# Reading a nanobody interface, one substitution at a time

The target is 6-carboxy-5,6,7,8-tetrahydropterin synthase from an unclassified Candidatus Omnitrophota bacterium, or possibly one domain of it. The site combines strand residues, neighbouring loops and a little helix, and the binder is a 121-residue nanobody. Every structure and every effect on binding described here comes from computation, not experiment.

Target sequence: MYEISIEDEFSAAHFLKLYDGSWERRHGHNWKVSVVVRSDTLDSMEVVVDFEALKPNLKKVLSEFAHICFNDHPEFKGGRKNPSTENIAKLIHDRLKVNFKSKTARLVKVTVCETPDACASYYPNR

Starting nanobody: QVQLVESGGGLVQAGGSLRLSCAASGRLDDIIWMGWFRQAPGKEREFVAVVFVSTGVTDYAHSVKGRFTISRDNAKNTVYLQMNSLKPEDTAVYYCAVLRSNGDHDSYAYWGQGTQVTVSS

This is the structural model for those sequences.
Amino acid sequence: MYEISIEDEFSAAHFLKLYDGSWERRHGHNWKVSVVVRSDTLDSMEVVVDFEALKPNLKKVLSEFAHICFNDHPEFKGGRKNPSTENIAKLIHDRLKVNFKSKTARLVKVTVCETPDACASYYPNR
Amino acid sequence: QVQLVESGGGLVQAGGSLRLSCAASGRLDDIIWMGWFRQAPGKEREFVAVVFVSTGVTDYAHSVKGRFTISRDNAKNTVYLQMNSLKPEDTAVYYCAVLRSNGDHDSYAYWGQGTQVTVSS
């Protein structure tokens, strides 16, 4: 079994609904994103997936979120869902999966860090 | 409505420095970030630098990291871009931008008219 990963980053603001029902003050982060892909076999180039295909897909996905406030994004608008780091990781995973094309490799984890020391990961169910 | 006026552009030799200024006026409550974007002839507008107002967190395009510094003066509602070690590739129209919240999970970007920066070799 083989594993590869790529990283990228973007900046955006968010603010969360607190336990008392009030909203915190809006603030921005430099979000670091890590994507992990696995395969039991290698393709015809002897890779899991081509980095030159995977990296632009991630960059395109992150361009949707760069310099926005996540609370304005349709996924979170109206306060239906908190744009927590966990929910942002899942949203990024779901966007990547739309254009992820491999017969043998799978997206296994997306990790998003709001600061270098505070990260959340989404693991899609198999 | 937010109005943005850029200044400080001009012609400079490669390796030189320029400082861009952007004066903001109008509705200045609830600004999320202030930033700089640029557009070279025949290219799409690209991100340069941003500062988030509430936290002071900054971000930069990879191509300008270590050379450009964004800063702001809250008292004057002004954002600056200090551009050092300029290269011919930095030649573009530089636009100031502001993202402002309307308070209901909705926000709008406002743009200045731009200032030309030309870097000669």

Numbering runs sequentially along each chain, without an antibody numbering scheme. Each trial changes the nanobody and is compared with the working design, the best one so far.

## Trial 1: V57->Y

V57, in CDR2, only grazes target G28 and N30. Which direction does binding move with V57->Y?

Prediction: Sharply downward. The variant has no reliable pose on the target. A large aromatic ring may not fit where compact valine sits.

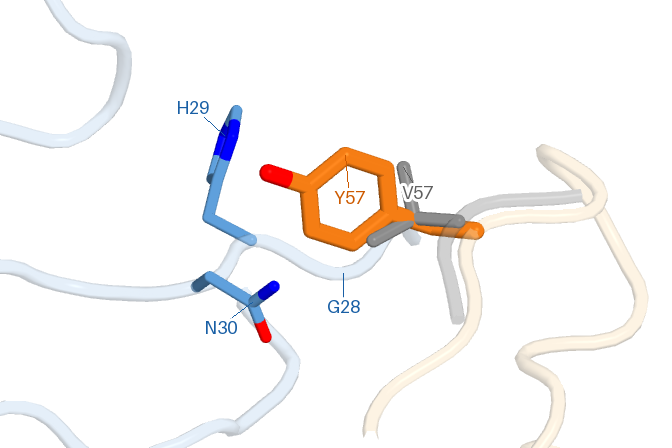
V57->Y near target G28, H29 and N30, with the old side chain gray, the new one orange and target residues blue. These views use one predicted model apiece and draw its polar contacts as dashes; the description keeps to bonds found in a majority of the models.

## Trial 2: I32->S

I32, in CDR1, rests against target R26. Is I32->S harmful or helpful?

Prediction: Very harmful, apparently. The complex can no longer be modelled with confidence. Arginine offers a long stem to pack against, and serine is probably too small and polar to use it.

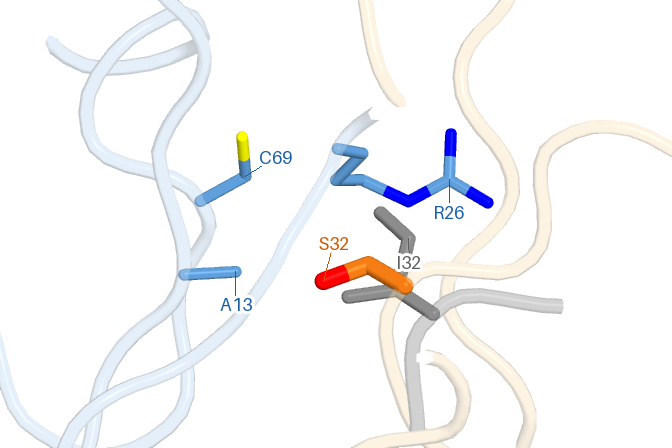
I32->S beside target A13, R26 and C69.

## Trial 3: D59->S

D59, in CDR2, hydrogen-bonds to target S11 and lies against S11 and N30. How would D59->S change the binder's engagement with the target?

Prediction: It weakens engagement. Serine hydrogen-bonds to both target residues but loses the packing. Aspartate's shape or charge may matter more than an added bond.

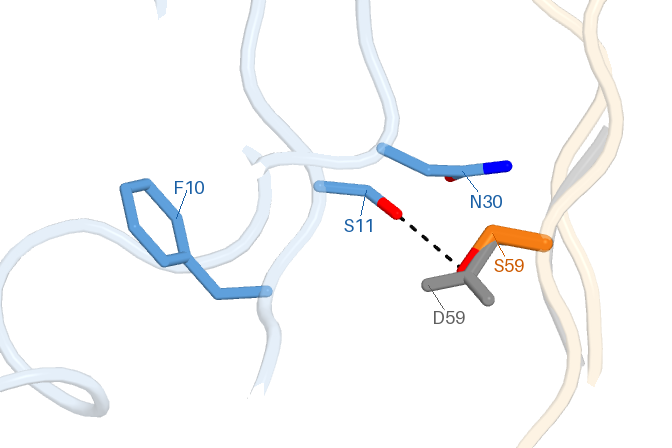
D59->S with target F10, S11 and N30.

## Trial 4: D59->N

Asparagine keeps the shape of D59, the partner of target S11 and N30, while removing its charge. Is the D59->N variant better, worse or the same as the working design for binding?

Prediction: Much worse. No dependable binding arrangement emerges. Shape alone seems insufficient, which points to the carboxylate itself.

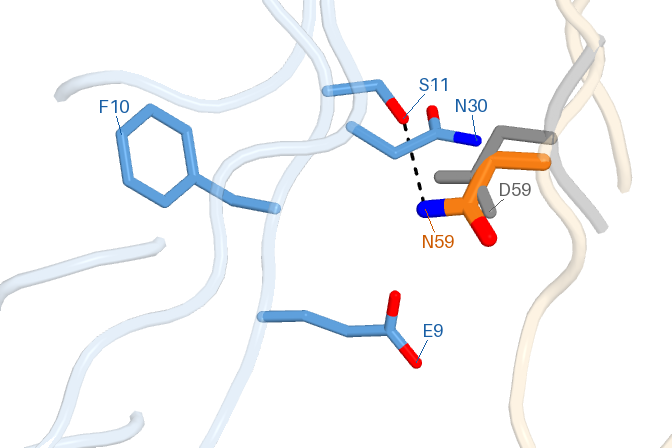
D59->N among target E9, F10, S11 and N30.

## Trial 5: L99->W

L99, in CDR3, makes a hydrophobic contact with target I68. Which way does binding move with L99->W?

Prediction: Steeply downward. The binder's placement becomes uncertain. Tryptophan is hydrophobic too, but its rigid double ring probably needs more room than this spot allows.

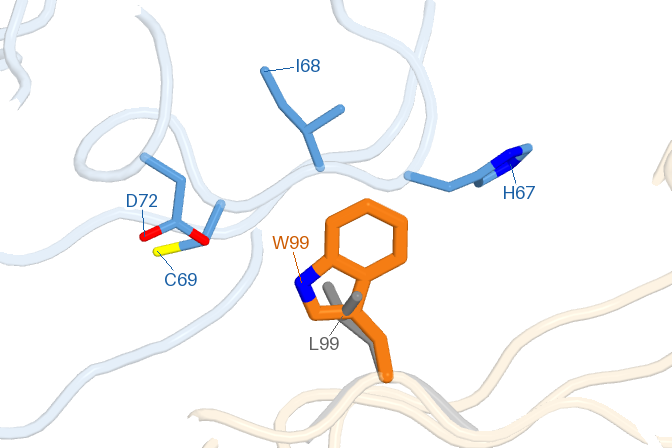
L99->W laid onto the working design's pose, with target H67, I68, C69 and D72.

## Trial 6: I32->F

Phenylalanine offers a larger nonpolar surface where I32 meets target R26. Does I32->F harm or help?

Prediction: It appears to do great harm. The model yields no trustworthy pose. Since both serine and phenylalanine fare badly, the position seems to need isoleucine's size and shape.

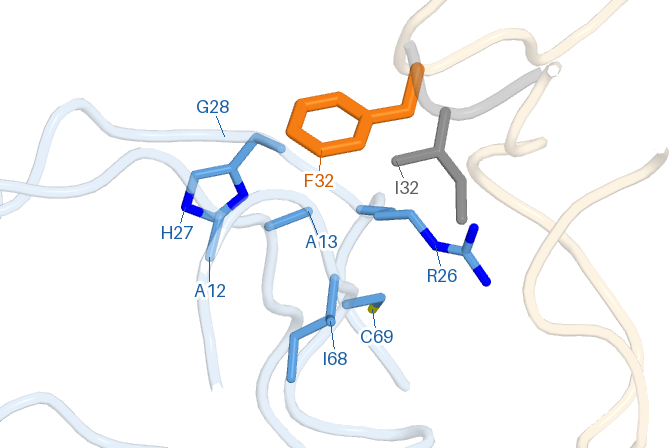
I32->F with target A12, A13, R26, H27, G28, I68 and C69.

## Trial 7: H105->L

H105, in CDR3, leans on target W23 and N71. How would H105->L change engagement?

Prediction: It leaves engagement about unchanged. Leucine keeps target W23 and trades N71 for F15 and G78. Elsewhere, binder D59 loses its packing on target N30, while binder D106 loses its backbone hydrogen bond to target D72 and sits near that like charge. Gains and losses may cancel, and H105 stays.

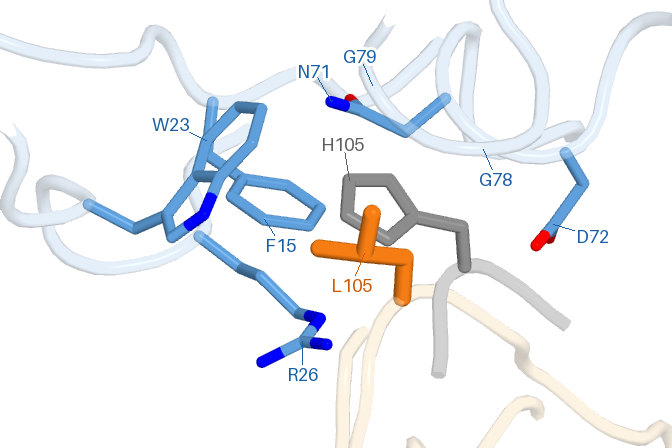
H105->L with target F15, W23, R26, N71, D72, G78 and G79.

## Trial 8: D30->S

D30, in CDR1, has no consistent contact with the target. Is the D30->S variant a better binder, a worse one or the same?

Prediction: Worse. Its pose is also uncertain. The starting contacts do not explain this, though aspartate might shape the loop or attract target R26 from a distance.

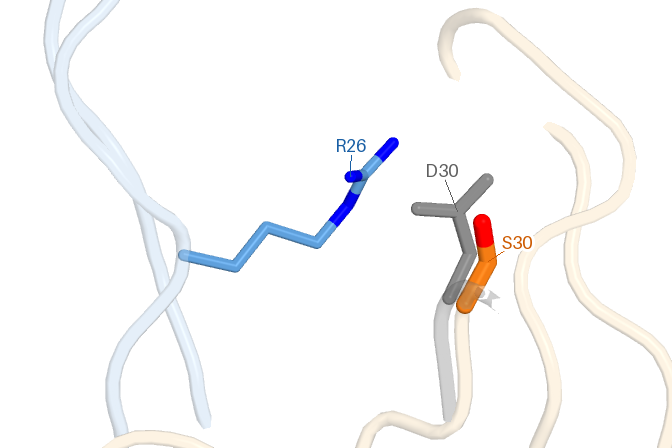
D30->S and target R26.

## Trial 9: V57->Q

Glutamine puts a longer, polar side chain where V57 brushes target G28 and N30. Which direction does binding move with V57->Q?

Prediction: Far downward. The binder finds no convincing position. Like tyrosine, glutamine lacks valine's branch next to the backbone, which may support the local structure.

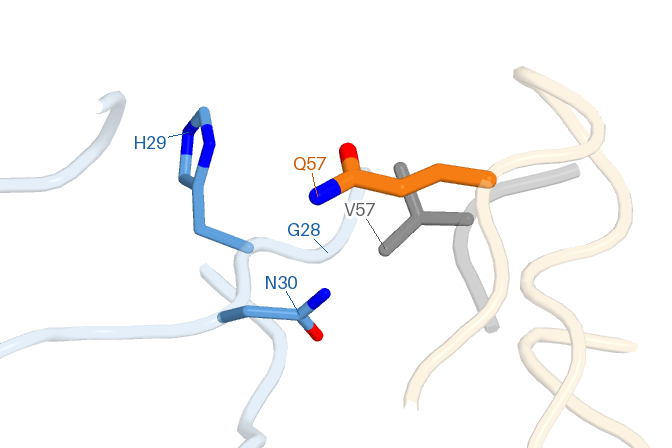
V57->Q beside target G28, H29 and N30.

## Trial 10: S54->I

S54, in CDR2, hydrogen-bonds to the backbone of target R26. Is S54->I harmful or helpful?

Prediction: Neither, apparently. Isoleucine gives up that bond and packs against target R25, while binder D59 loses its packing on target N30. The exchange looks roughly even, and the starting sequence remains the working design.

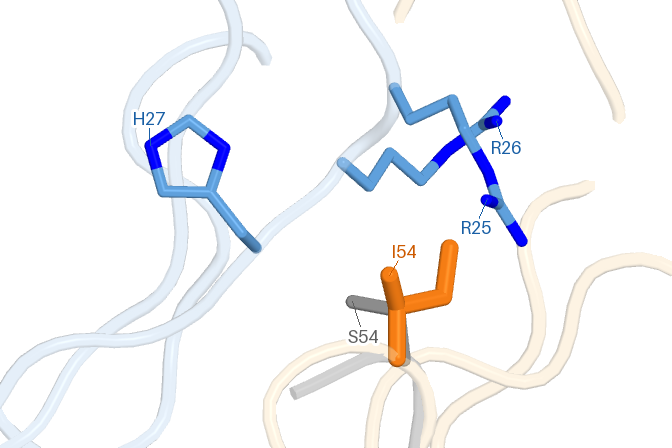
S54->I with target R25, R26 and H27.

## Trial 11: S107->T

S107, in CDR3, hydrogen-bonds to target D72 through both backbone and side chain. What would S107->T do to engagement?

Prediction: It strengthens engagement. Threonine preserves those bonds and also packs against target D72, probably through its extra methyl group. This seems to outweigh a cost next door, where binder D106 loses its backbone bond to target D72 and lies close to its negative charge. T107 enters the working design.

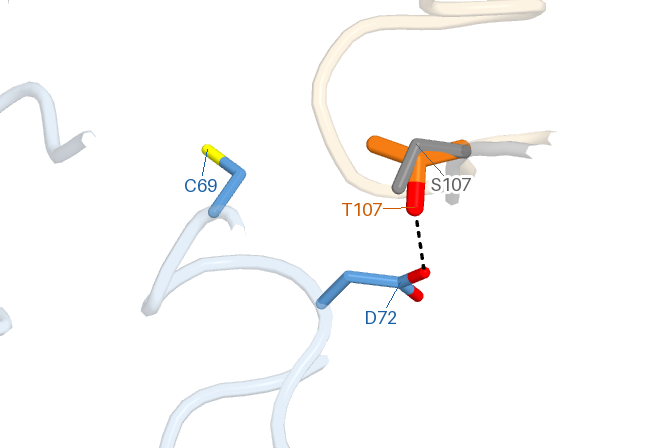
S107->T with target C69 and D72.

## Trial 12: T55->D

T55, in CDR2, sits against target H27. Is the T55->D variant better, worse or the same for binding?

Prediction: Worse. Aspartate exchanges that packing for a hydrogen bond to the backbone of target G28, and binder H105 gains contact with target G78. However, binder L99 leaves target I68, and binder T107 loses its backbone bond to target D72. The charged replacement may shift the whole nanobody at the expense of CDR3.

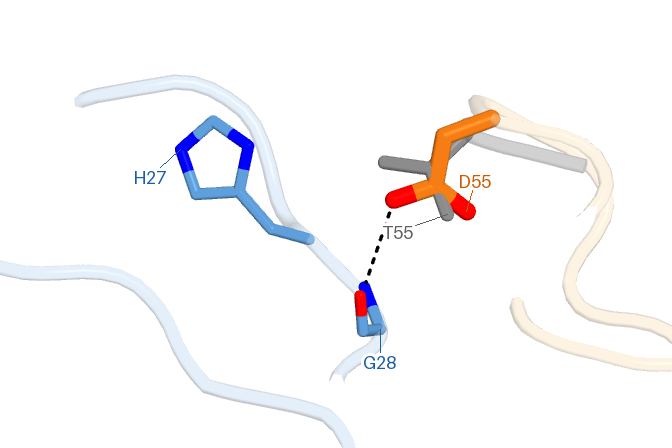
T55->D next to target H27 and G28.

## Trial 13: D59->S

With T107 in place, binder D59 still bonds to and packs against target S11, but no longer packs on N30. Where does D59->S move binding in this setting?

Prediction: Strongly downward. This time no credible pose results. The same substitution costs more in the new background, for reasons the contacts leave open.

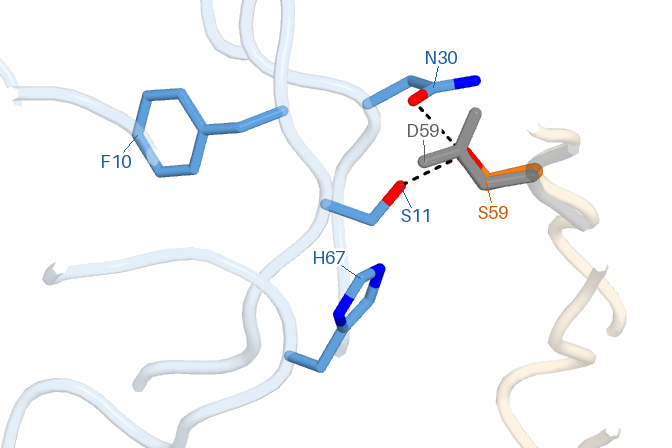
D59->S with target F10, S11, N30 and H67.

## Trial 14: D59->E

Glutamate keeps the charge of D59, which touches target S11, and adds one carbon of reach. Is D59->E harmful or helpful?

Prediction: Severely harmful, apparently. The modelled complex is unreliable. Taken with serine and asparagine, this suggests a need for a carboxylate at just aspartate's length.

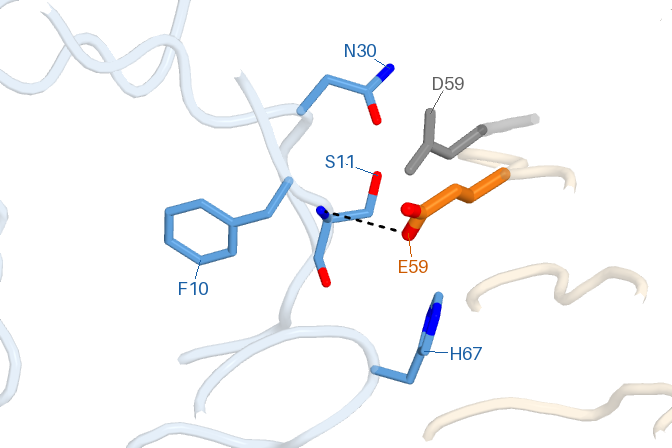
D59->E near target F10, S11, N30 and H67.

## Trial 15: S54->N

S54 still bonds to the backbone of target R26. How would S54->N alter the binder's hold on the target?

Prediction: It strengthens the hold. Asparagine retains that bond and adds one to target R25. Its amide can both donate and accept, so it seems to gain a partner where isoleucine only swapped one. N54 joins T107 in the working design.

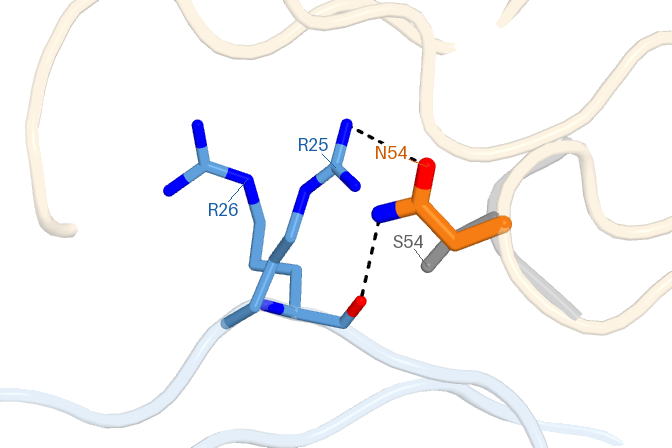
S54->N with target R25 and R26.

## Trial 16: V57->I

V57 now lightly touches target G28, H29 and N30. Does the V57->I variant bind better, worse or the same?

Prediction: About the same. Isoleucine skims the same residues, and binder S101 gains packing on target R26. Keeping a branched, nonpolar side chain probably explains why it is tolerated when tyrosine and glutamine are not. V57 stays.

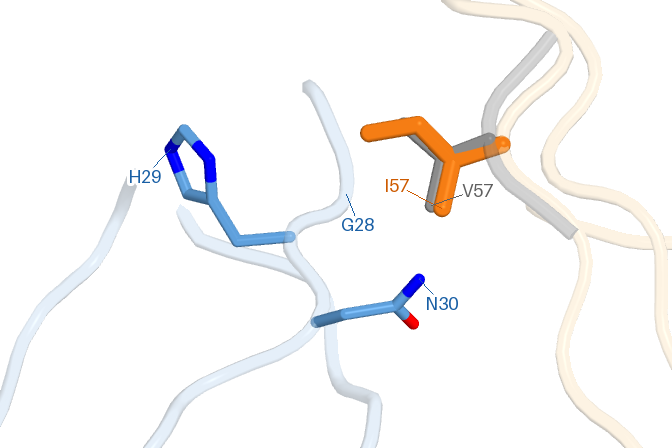
V57->I alongside target G28, H29 and N30.

## Trial 17: S101->L

S101, in CDR3, makes only glancing contact with target R26. Which direction does binding move with S101->L?

Prediction: Upward. Leucine reaches target F15, an aromatic ring well suited to a nonpolar partner. Binder I31 also gains a backbone hydrogen bond to target R26, and binder T55 bonds to the backbone of target G28, so closer seating may contribute. L101 is carried forward.

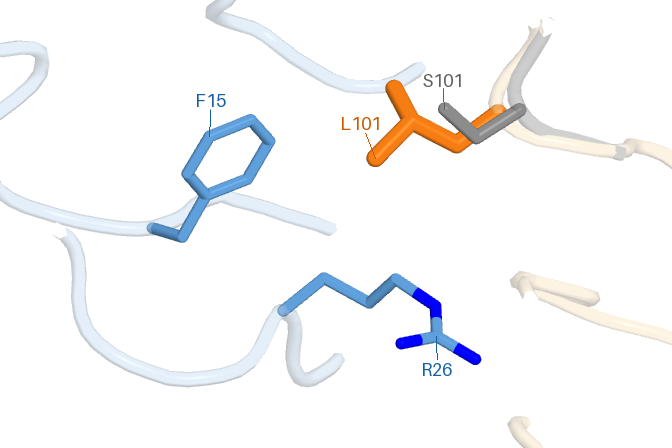
S101->L with target F15 and R26.

## Trial 18: D106->E

D106, in CDR3, forms a salt bridge with target K77 but lies near the like-charged target D72. Is D106->E harmful or helpful?

Prediction: Neither, it seems. Glutamate hardly touches either residue, so relief from repulsion may offset the lost salt bridge. D106 stays.

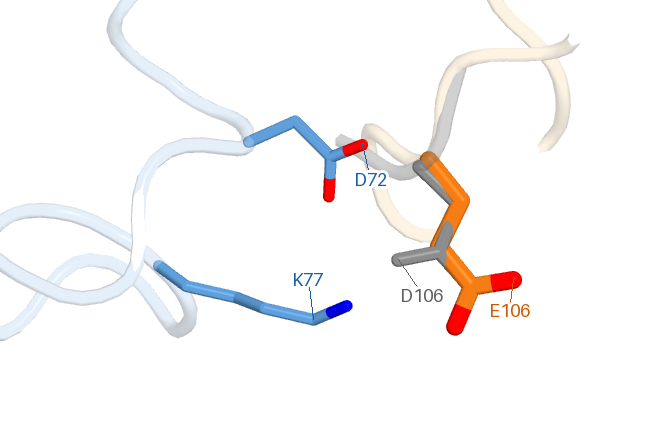
D106->E with target D72 and K77.

## The resulting design

The best design carries S54->N + S101->L + S107->T. It is predicted to bind far better than the start, with a confidently modelled interface.

Final nanobody: QVQLVESGGGLVQAGGSLRLSCAASGRLDDIIWMGWFRQAPGKEREFVAVVFVNTGVTDYAHSVKGRFTISRDNAKNTVYLQMNSLKPEDTAVYYCAVLRLNGDHDTYAYWGQGTQVTVSS

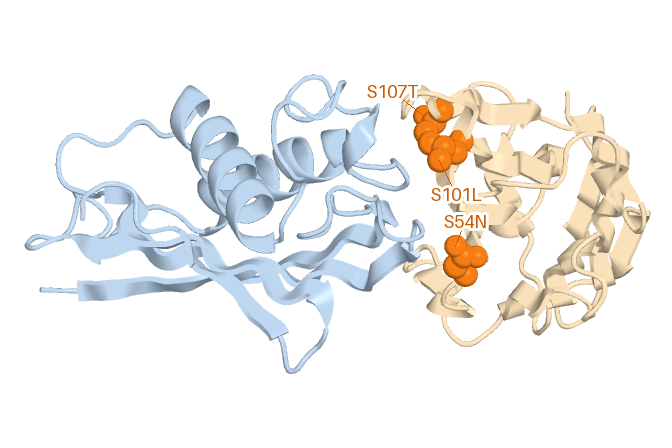
The final complex, with the target pale blue, the binder pale orange and the changed side chains as orange spheres.

## What this target wants from a binder

The predictions favor a closely fitted CDR2 along the target's strands. That means aspartate at binder position 59 for target S11, threonine over aspartate at 55 for target H27 and G28, and valine or isoleucine at 57 beside target H29. Binder F52 covers target S11, A12, A13 and G28, binder T58 bonds to target N30, and binder W33 and F47 meet target H67, although no trial varies these positions.

Around target R25 and R26, the predictions favor asparagine at binder position 54, isoleucine at 32 and aspartate at 30, which forms a salt bridge with R26 in the final model. In CDR3, they favor leucines at 99 and 101 for target I68 and F15, and threonine at 107 for target D72. Positions 105 and 106 each tolerate the replacement tried.

The changes to avoid, by these predictions, are large rings at binder positions 32, 57 and 99, serine at 30 or 32, glutamine at 57, aspartate at 55, and even close relatives of aspartate at 59. Each computed gain comes from replacing a serine with a somewhat larger side chain that adds a contact while existing side-chain hydrogen bonds are preserved.